Sequence changes in a minibinder designed against CymR

The target was the HTH-type transcriptional regulator CymR from Bacillota.

Target sequence: MKISTKGRYGLMLMVDLAAGDGKTPTSLKTVAERQSLSEHYLEQLIAPLRNAGLVKSIRGAYGGYILARPKTEITVKDIILTLEGPLTLVDQDVEDGLDELWDRLRQAILSVMESVTLQDLVDMKHRSEGTYMFYI

Starting binder sequence: SDNFFDEMYERYGDQMSEADKAEYQRLKRKYEENGGRLTEDDFDSVEEFFAKRPFNVDFDEVEEVFRRFYRAQQ

All structures and effects on binding described here were predicted by computation, and none was measured.

(1) A51->L + K52->Y altered helix 3 of the starting binder, the first parent. A51 lay against target Y41 and shared a backbone hydrogen bond with target S38, while K52 grazed target Y9, S36 and L37. The mutant ranked far lower and was discarded. It could not be placed reliably on the target. Leucine may have crowded the close backbone approach, although neither change was tested alone.

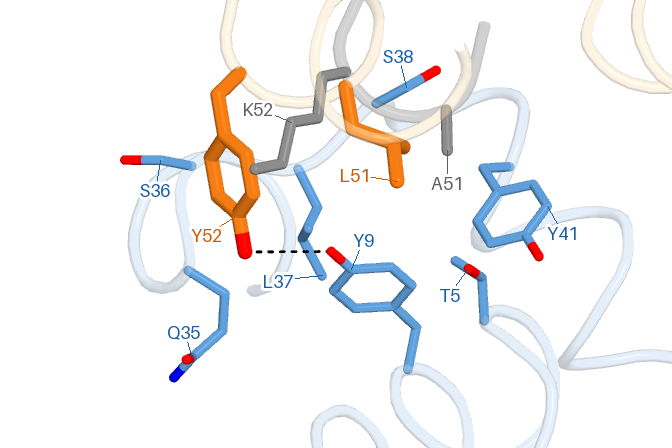
A51->L + K52->Y near target Y9, S36, L37, S38 and Y41, with old side chains gray, new ones orange and target residues blue. Only one of the repeated predictions is pictured each time, with dashes for its possible hydrogen bonds; the discussion ignores those that don't recur across predictions.

(2) K52->R changed only the helix 3 lysine that skimmed target Y9, S36 and L37. The result was a large predicted loss, and the parent was kept. No dependable bound model emerged. Since the charge was preserved, side-chain size or shape may matter here, but the light contacts of lysine did not explain so large an effect.

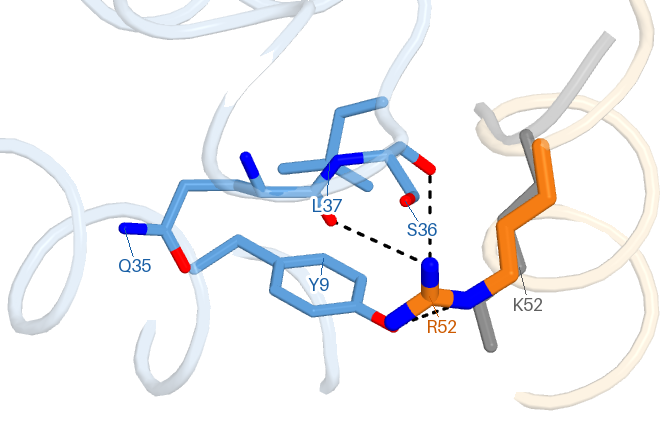
K52->R beside target Y9, Q35, S36 and L37.

(3) F50->A + Y70->K replaced two aromatic residues. F50, in helix 3, had marginal contact with target S38, and Y70, in helix 4, had no persistent target contact. The mutant ranked higher and became the parent. Neither new residue engaged the target steadily, and binder E47 no longer rested against target K6. The contacts did not account for the gain, which could have come from either change.

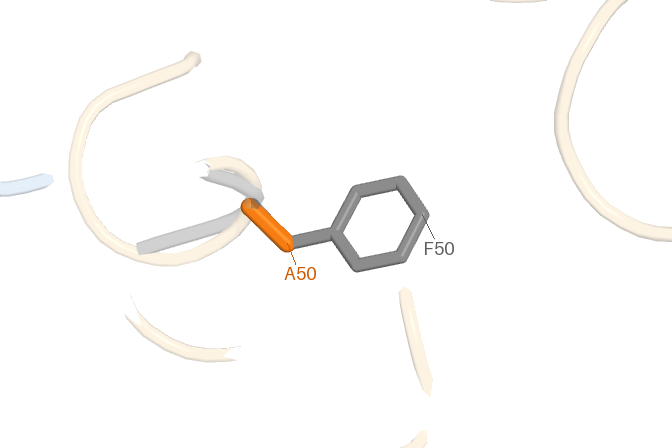
F50->A, with no target residue near enough to be drawn.

(4) D58->T altered a binder loop residue that brushed target Q44. It was predicted to weaken binding greatly and was dropped. Threonine met Q44 just as lightly, but other contacts shifted. Binder F59 gained packing with target K6 and L45, binder D44 lost packing with target S4 and T5, and binder N56 lost its hydrogen bond to target H40. The aspartate may therefore help set the loop's shape and the seating of the adjoining helices.

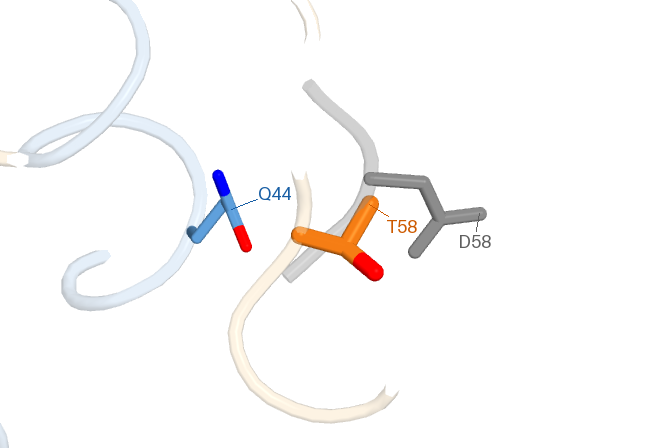
D58->T next to target Q44.

(5) D44->P + K52->V fell within binder helix 3. D44 sat against target S4 and T5, hydrogen bonding with T5 through the backbone of each residue, while K52 lightly met target Y9 and S36 to S38. The mutant was far inferior by the score and was not retained. Its position on the target was uncertain. Proline lacks a backbone amide hydrogen and valine is a poor helix former, so either could have disturbed this helix.

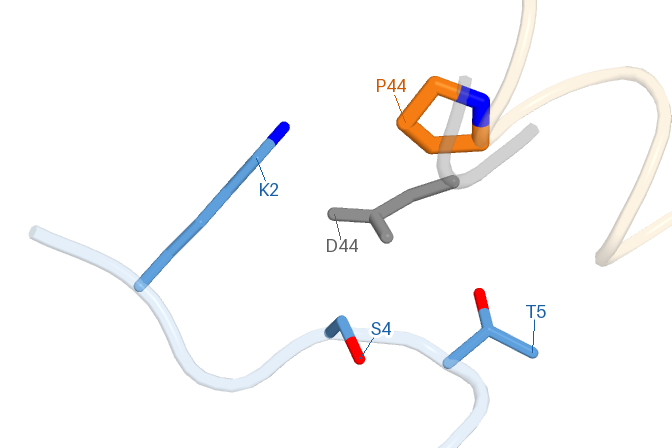
D44->P near target K2, S4 and T5.

(6) N56->W + Q74->K replaced a loop asparagine that hydrogen bonded to target H40 and the binder's last residue, which had no lasting target contact. A large predicted loss left the parent in place. W56 leaned on H40 without the hydrogen bond, and K74 just reached target D93. Trading a polar bond for bulk was a plausible cause, though the tryptophan's effect was not isolated.

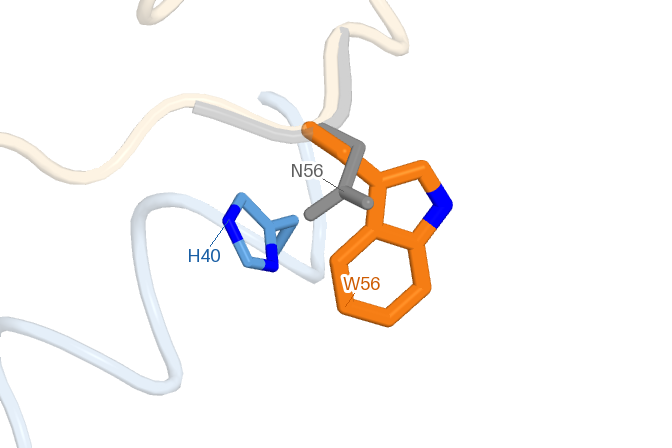
N56->W beside target H40.

(7) F59->H changed a helix 4 residue that nestled against target Y41 and Q44 and bonded to Q44 through its backbone. The mutant ranked far lower and was set aside. H59 kept the Y41 contact and backbone bond but lost the packing with Q44. Binder R53 gained a backbone hydrogen bond to target S38, and binder D60 a salt bridge to target K6, whereas binder D44 lost its packing and binder E47 its hydrogen bond to target Y41. The smaller, more polar ring probably suited this surface poorly.

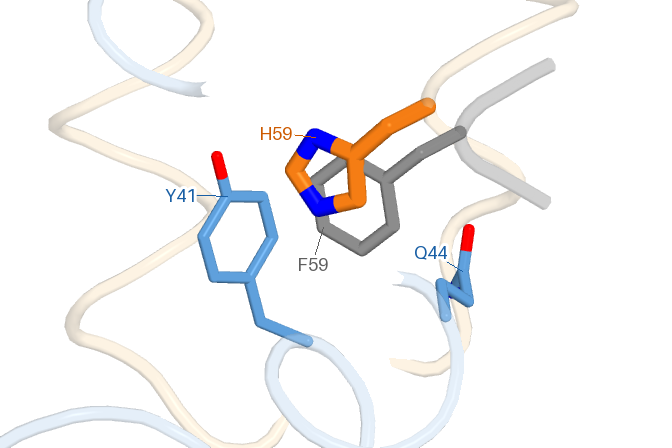
F59->H with target Y41 and Q44.

(8) E47->R + V57->I involved binder helix 3 and the following loop. E47 lay against target T5 and Y41 and hydrogen bonded to Y41, while the V57 backbone bonded to target H40 and Q44. The pair was predicted to weaken binding severely and was rejected. No trustworthy complex was obtained. Reversing the charge near target K6 seemed the likelier cause, but a contribution from isoleucine could not be excluded.

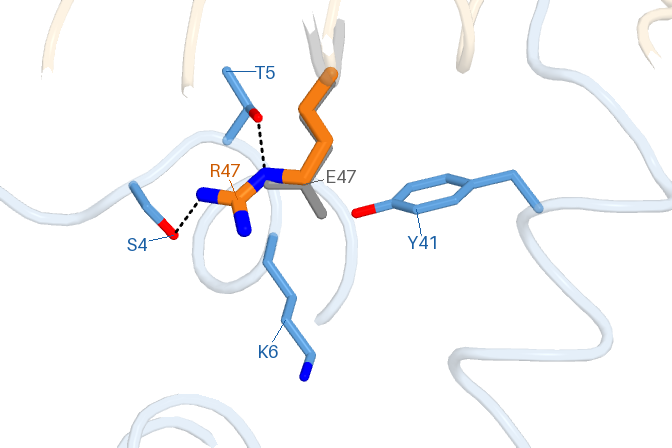
E47->R among target S4, T5, K6 and Y41.

(9) P54->T + N56->H altered the binder loop, where P54 grazed target S38 and N56 hydrogen bonded to target H40. By the score this mutant was far inferior, so the parent stood. T54 had no consistent target contact, H56 touched H40 without the hydrogen bond, and binder D44 lost packing with target T5. The missing bond, a looser loop without proline, or both may have been responsible.

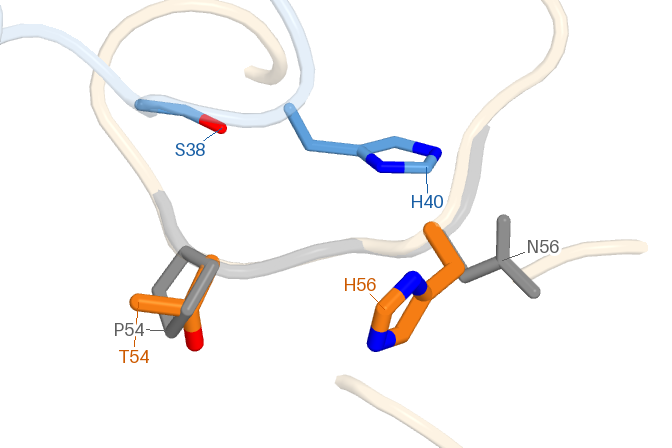
P54->T + N56->H near target S38 and H40.

(10) D41->T replaced the helix 3 aspartate that formed a salt bridge with target K2. The mutant ranked lower and was not carried forward. Threonine scarcely reached K2, and binder D44 lost packing with target T5. The loss probably reflected the inability of a neutral side chain to pair with the lysine's positive charge.

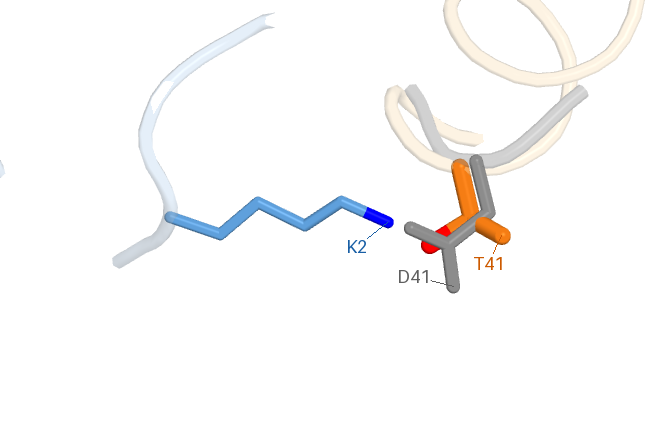
D41->T beside target K2.

(11) K21->E reversed a charge in binder helix 2, at a position with no sustained target contact. The ranking was essentially unchanged, and the parent was kept. Glutamate did not engage the target either, which probably explained why the charge mattered little.

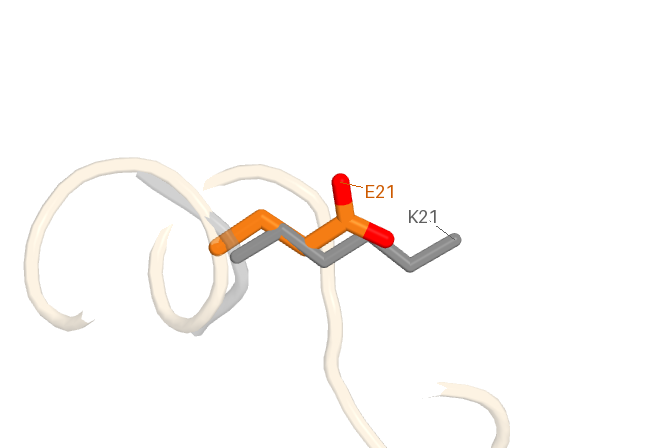
K21->E, with no target residue close enough to show.

(12) D44->P + F59->V combined changes in binder helices 3 and 4. D44 had packing and hydrogen bonds at target S4 and T5, and F59 rested against target Y41 and Q44. The predicted loss was large, and neither change was adopted. As with mutant 5, no reliable bound arrangement was found. The shared proline was thus a suspect, although valine may also have been too short to replace phenylalanine.

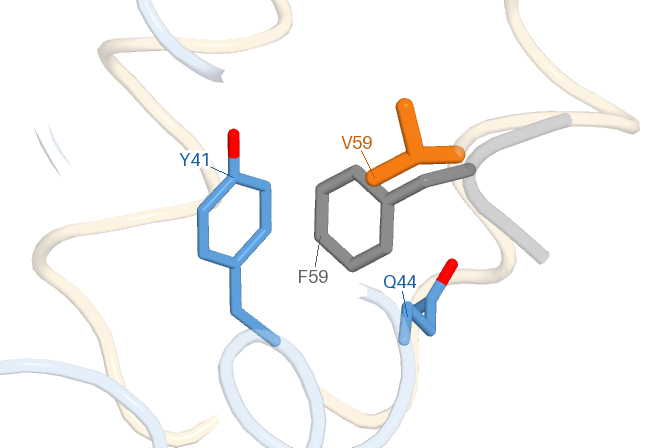
F59->V near target Y41 and Q44.

(13) D41->W + N56->Q replaced the helix 3 salt-bridge partner of target K2 and the loop's hydrogen-bond partner of target H40. The mutant was inferior by the score and was discarded. W41 lay along K2 without a charge pair, while Q56 both bonded to H40 and pressed against it. Taken with mutant 10, this suggested that the missing salt bridge was the main cost.

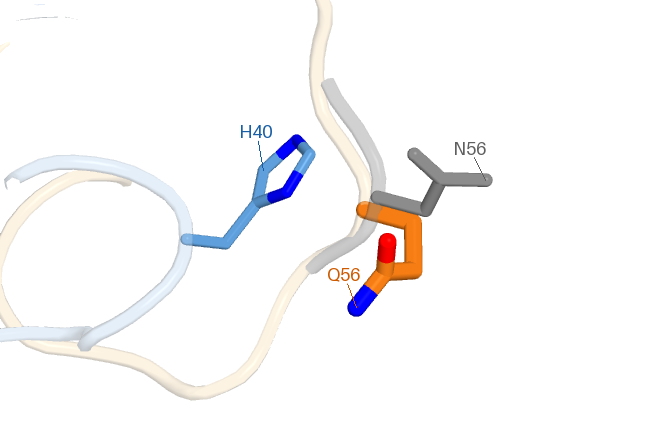
N56->Q next to target H40.

(14) F59->M exchanged the helix 4 ring that lay against target Y41 and Q44. The change was predicted to strengthen binding, and the mutant became the parent. M59 preserved the packing with both residues and the backbone bond to Q44. Binder E47 regained contact with target K6 and binder R53 formed a backbone hydrogen bond to target S38, although binder E63 lost its salt bridge to K6. A flexible, nonpolar chain may fit here better than rigid phenylalanine or polar histidine.

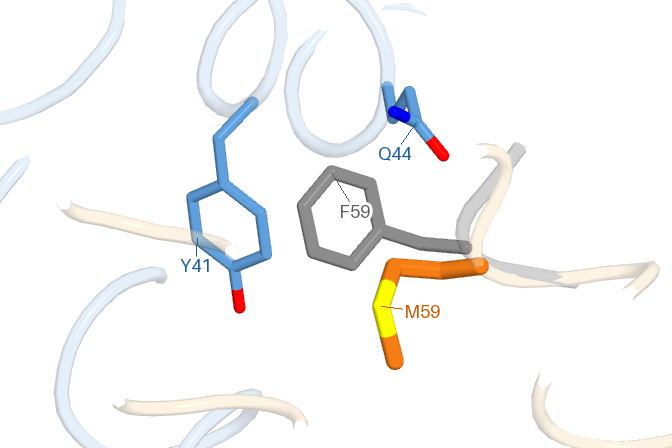
F59->M with target Y41 and Q44.

(15) E48->D + F55->L altered binder helix 3 and the loop. E48 lay against target T5 and Y9, with a salt bridge to target R8 and a hydrogen bond to Y9, while F55 brushed target S38 and H40. A predicted gain made this mutant the parent. D48 kept the polar interactions without the packing, and L55 remained peripheral. The shorter acid may hold its partners with less loss of flexibility, but the two changes were not separated.

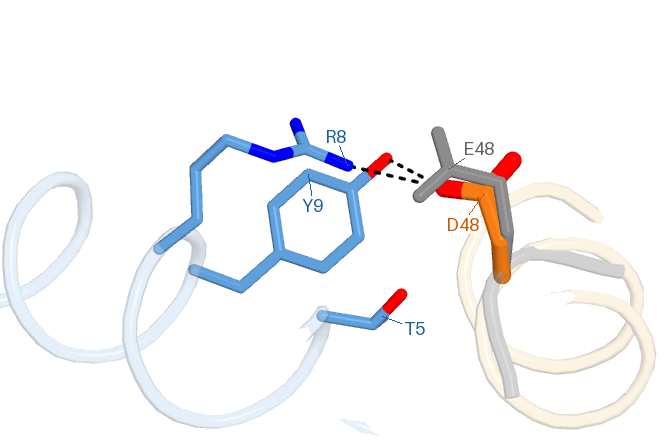
E48->D near target T5, R8 and Y9.

(16) E47->P replaced the helix 3 glutamate that contacted target T5, K6 and Y41 and hydrogen bonded to Y41. The mutant ranked far lower, and the parent was retained. No binding mode could be assigned with confidence. Proline removed the carboxylate and probably distorted the helix as well.

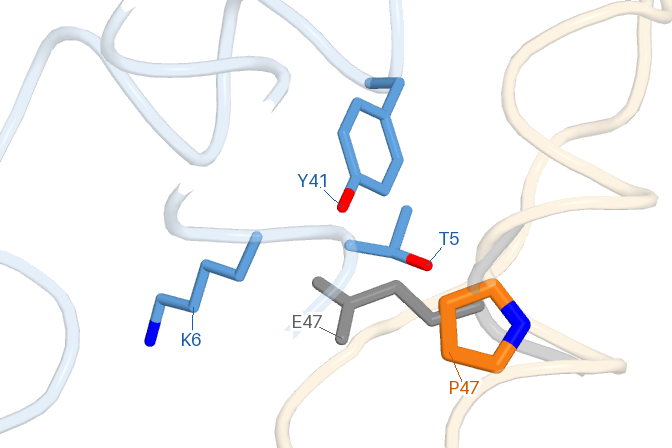
E47->P among target T5, K6 and Y41.

The best design was mutant 15, carrying E48->D + F50->A + F55->L + F59->M + Y70->K. It ranked far higher than the starting binder, and its interface was predicted with confidence.

Final binder sequence: SDNFFDEMYERYGDQMSEADKAEYQRLKRKYEENGGRLTEDDFDSVEDFAAKRPLNVDMDEVEEVFRRFKRAQQ

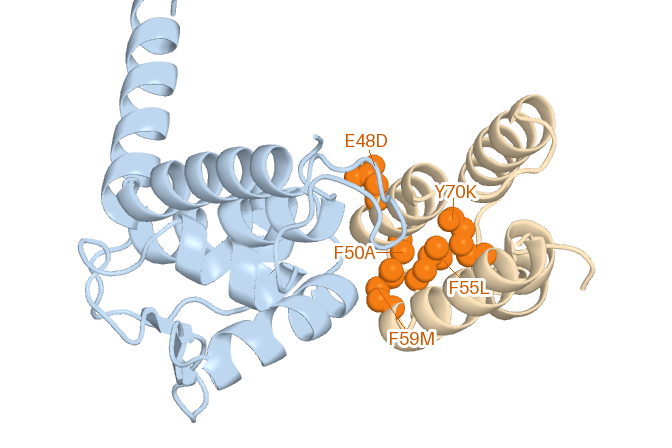
The final complex, with the target pale blue, the binder pale orange and side chains that differ from the start as orange spheres.

Overall, the predictions favored an acidic face on binder helix 3: D41 paired with target K2, D44 at target S4 and T5, E47 against target T5, K6 and Y41, and D48 bonded to target R8 and Y9. A small A51 fitted against target Y9 and Y41, and flexible, nonpolar methionine was the best residue tried at binder position 59, against target Y41 and Q44. Backbone hydrogen bonds joined binder A51 and R53 to target S38, binder V57 to target H40 and Q44, and binder M59 to Q44. The predictions disfavored removing the acid at binder position 41, proline at 47, histidine at 59, and even K52->R or D58->T at lightly contacting sites. On the weaker evidence of paired changes, they also argued against proline at 44, positive charge at 47, bulk at 51 and aromatic rings at 56.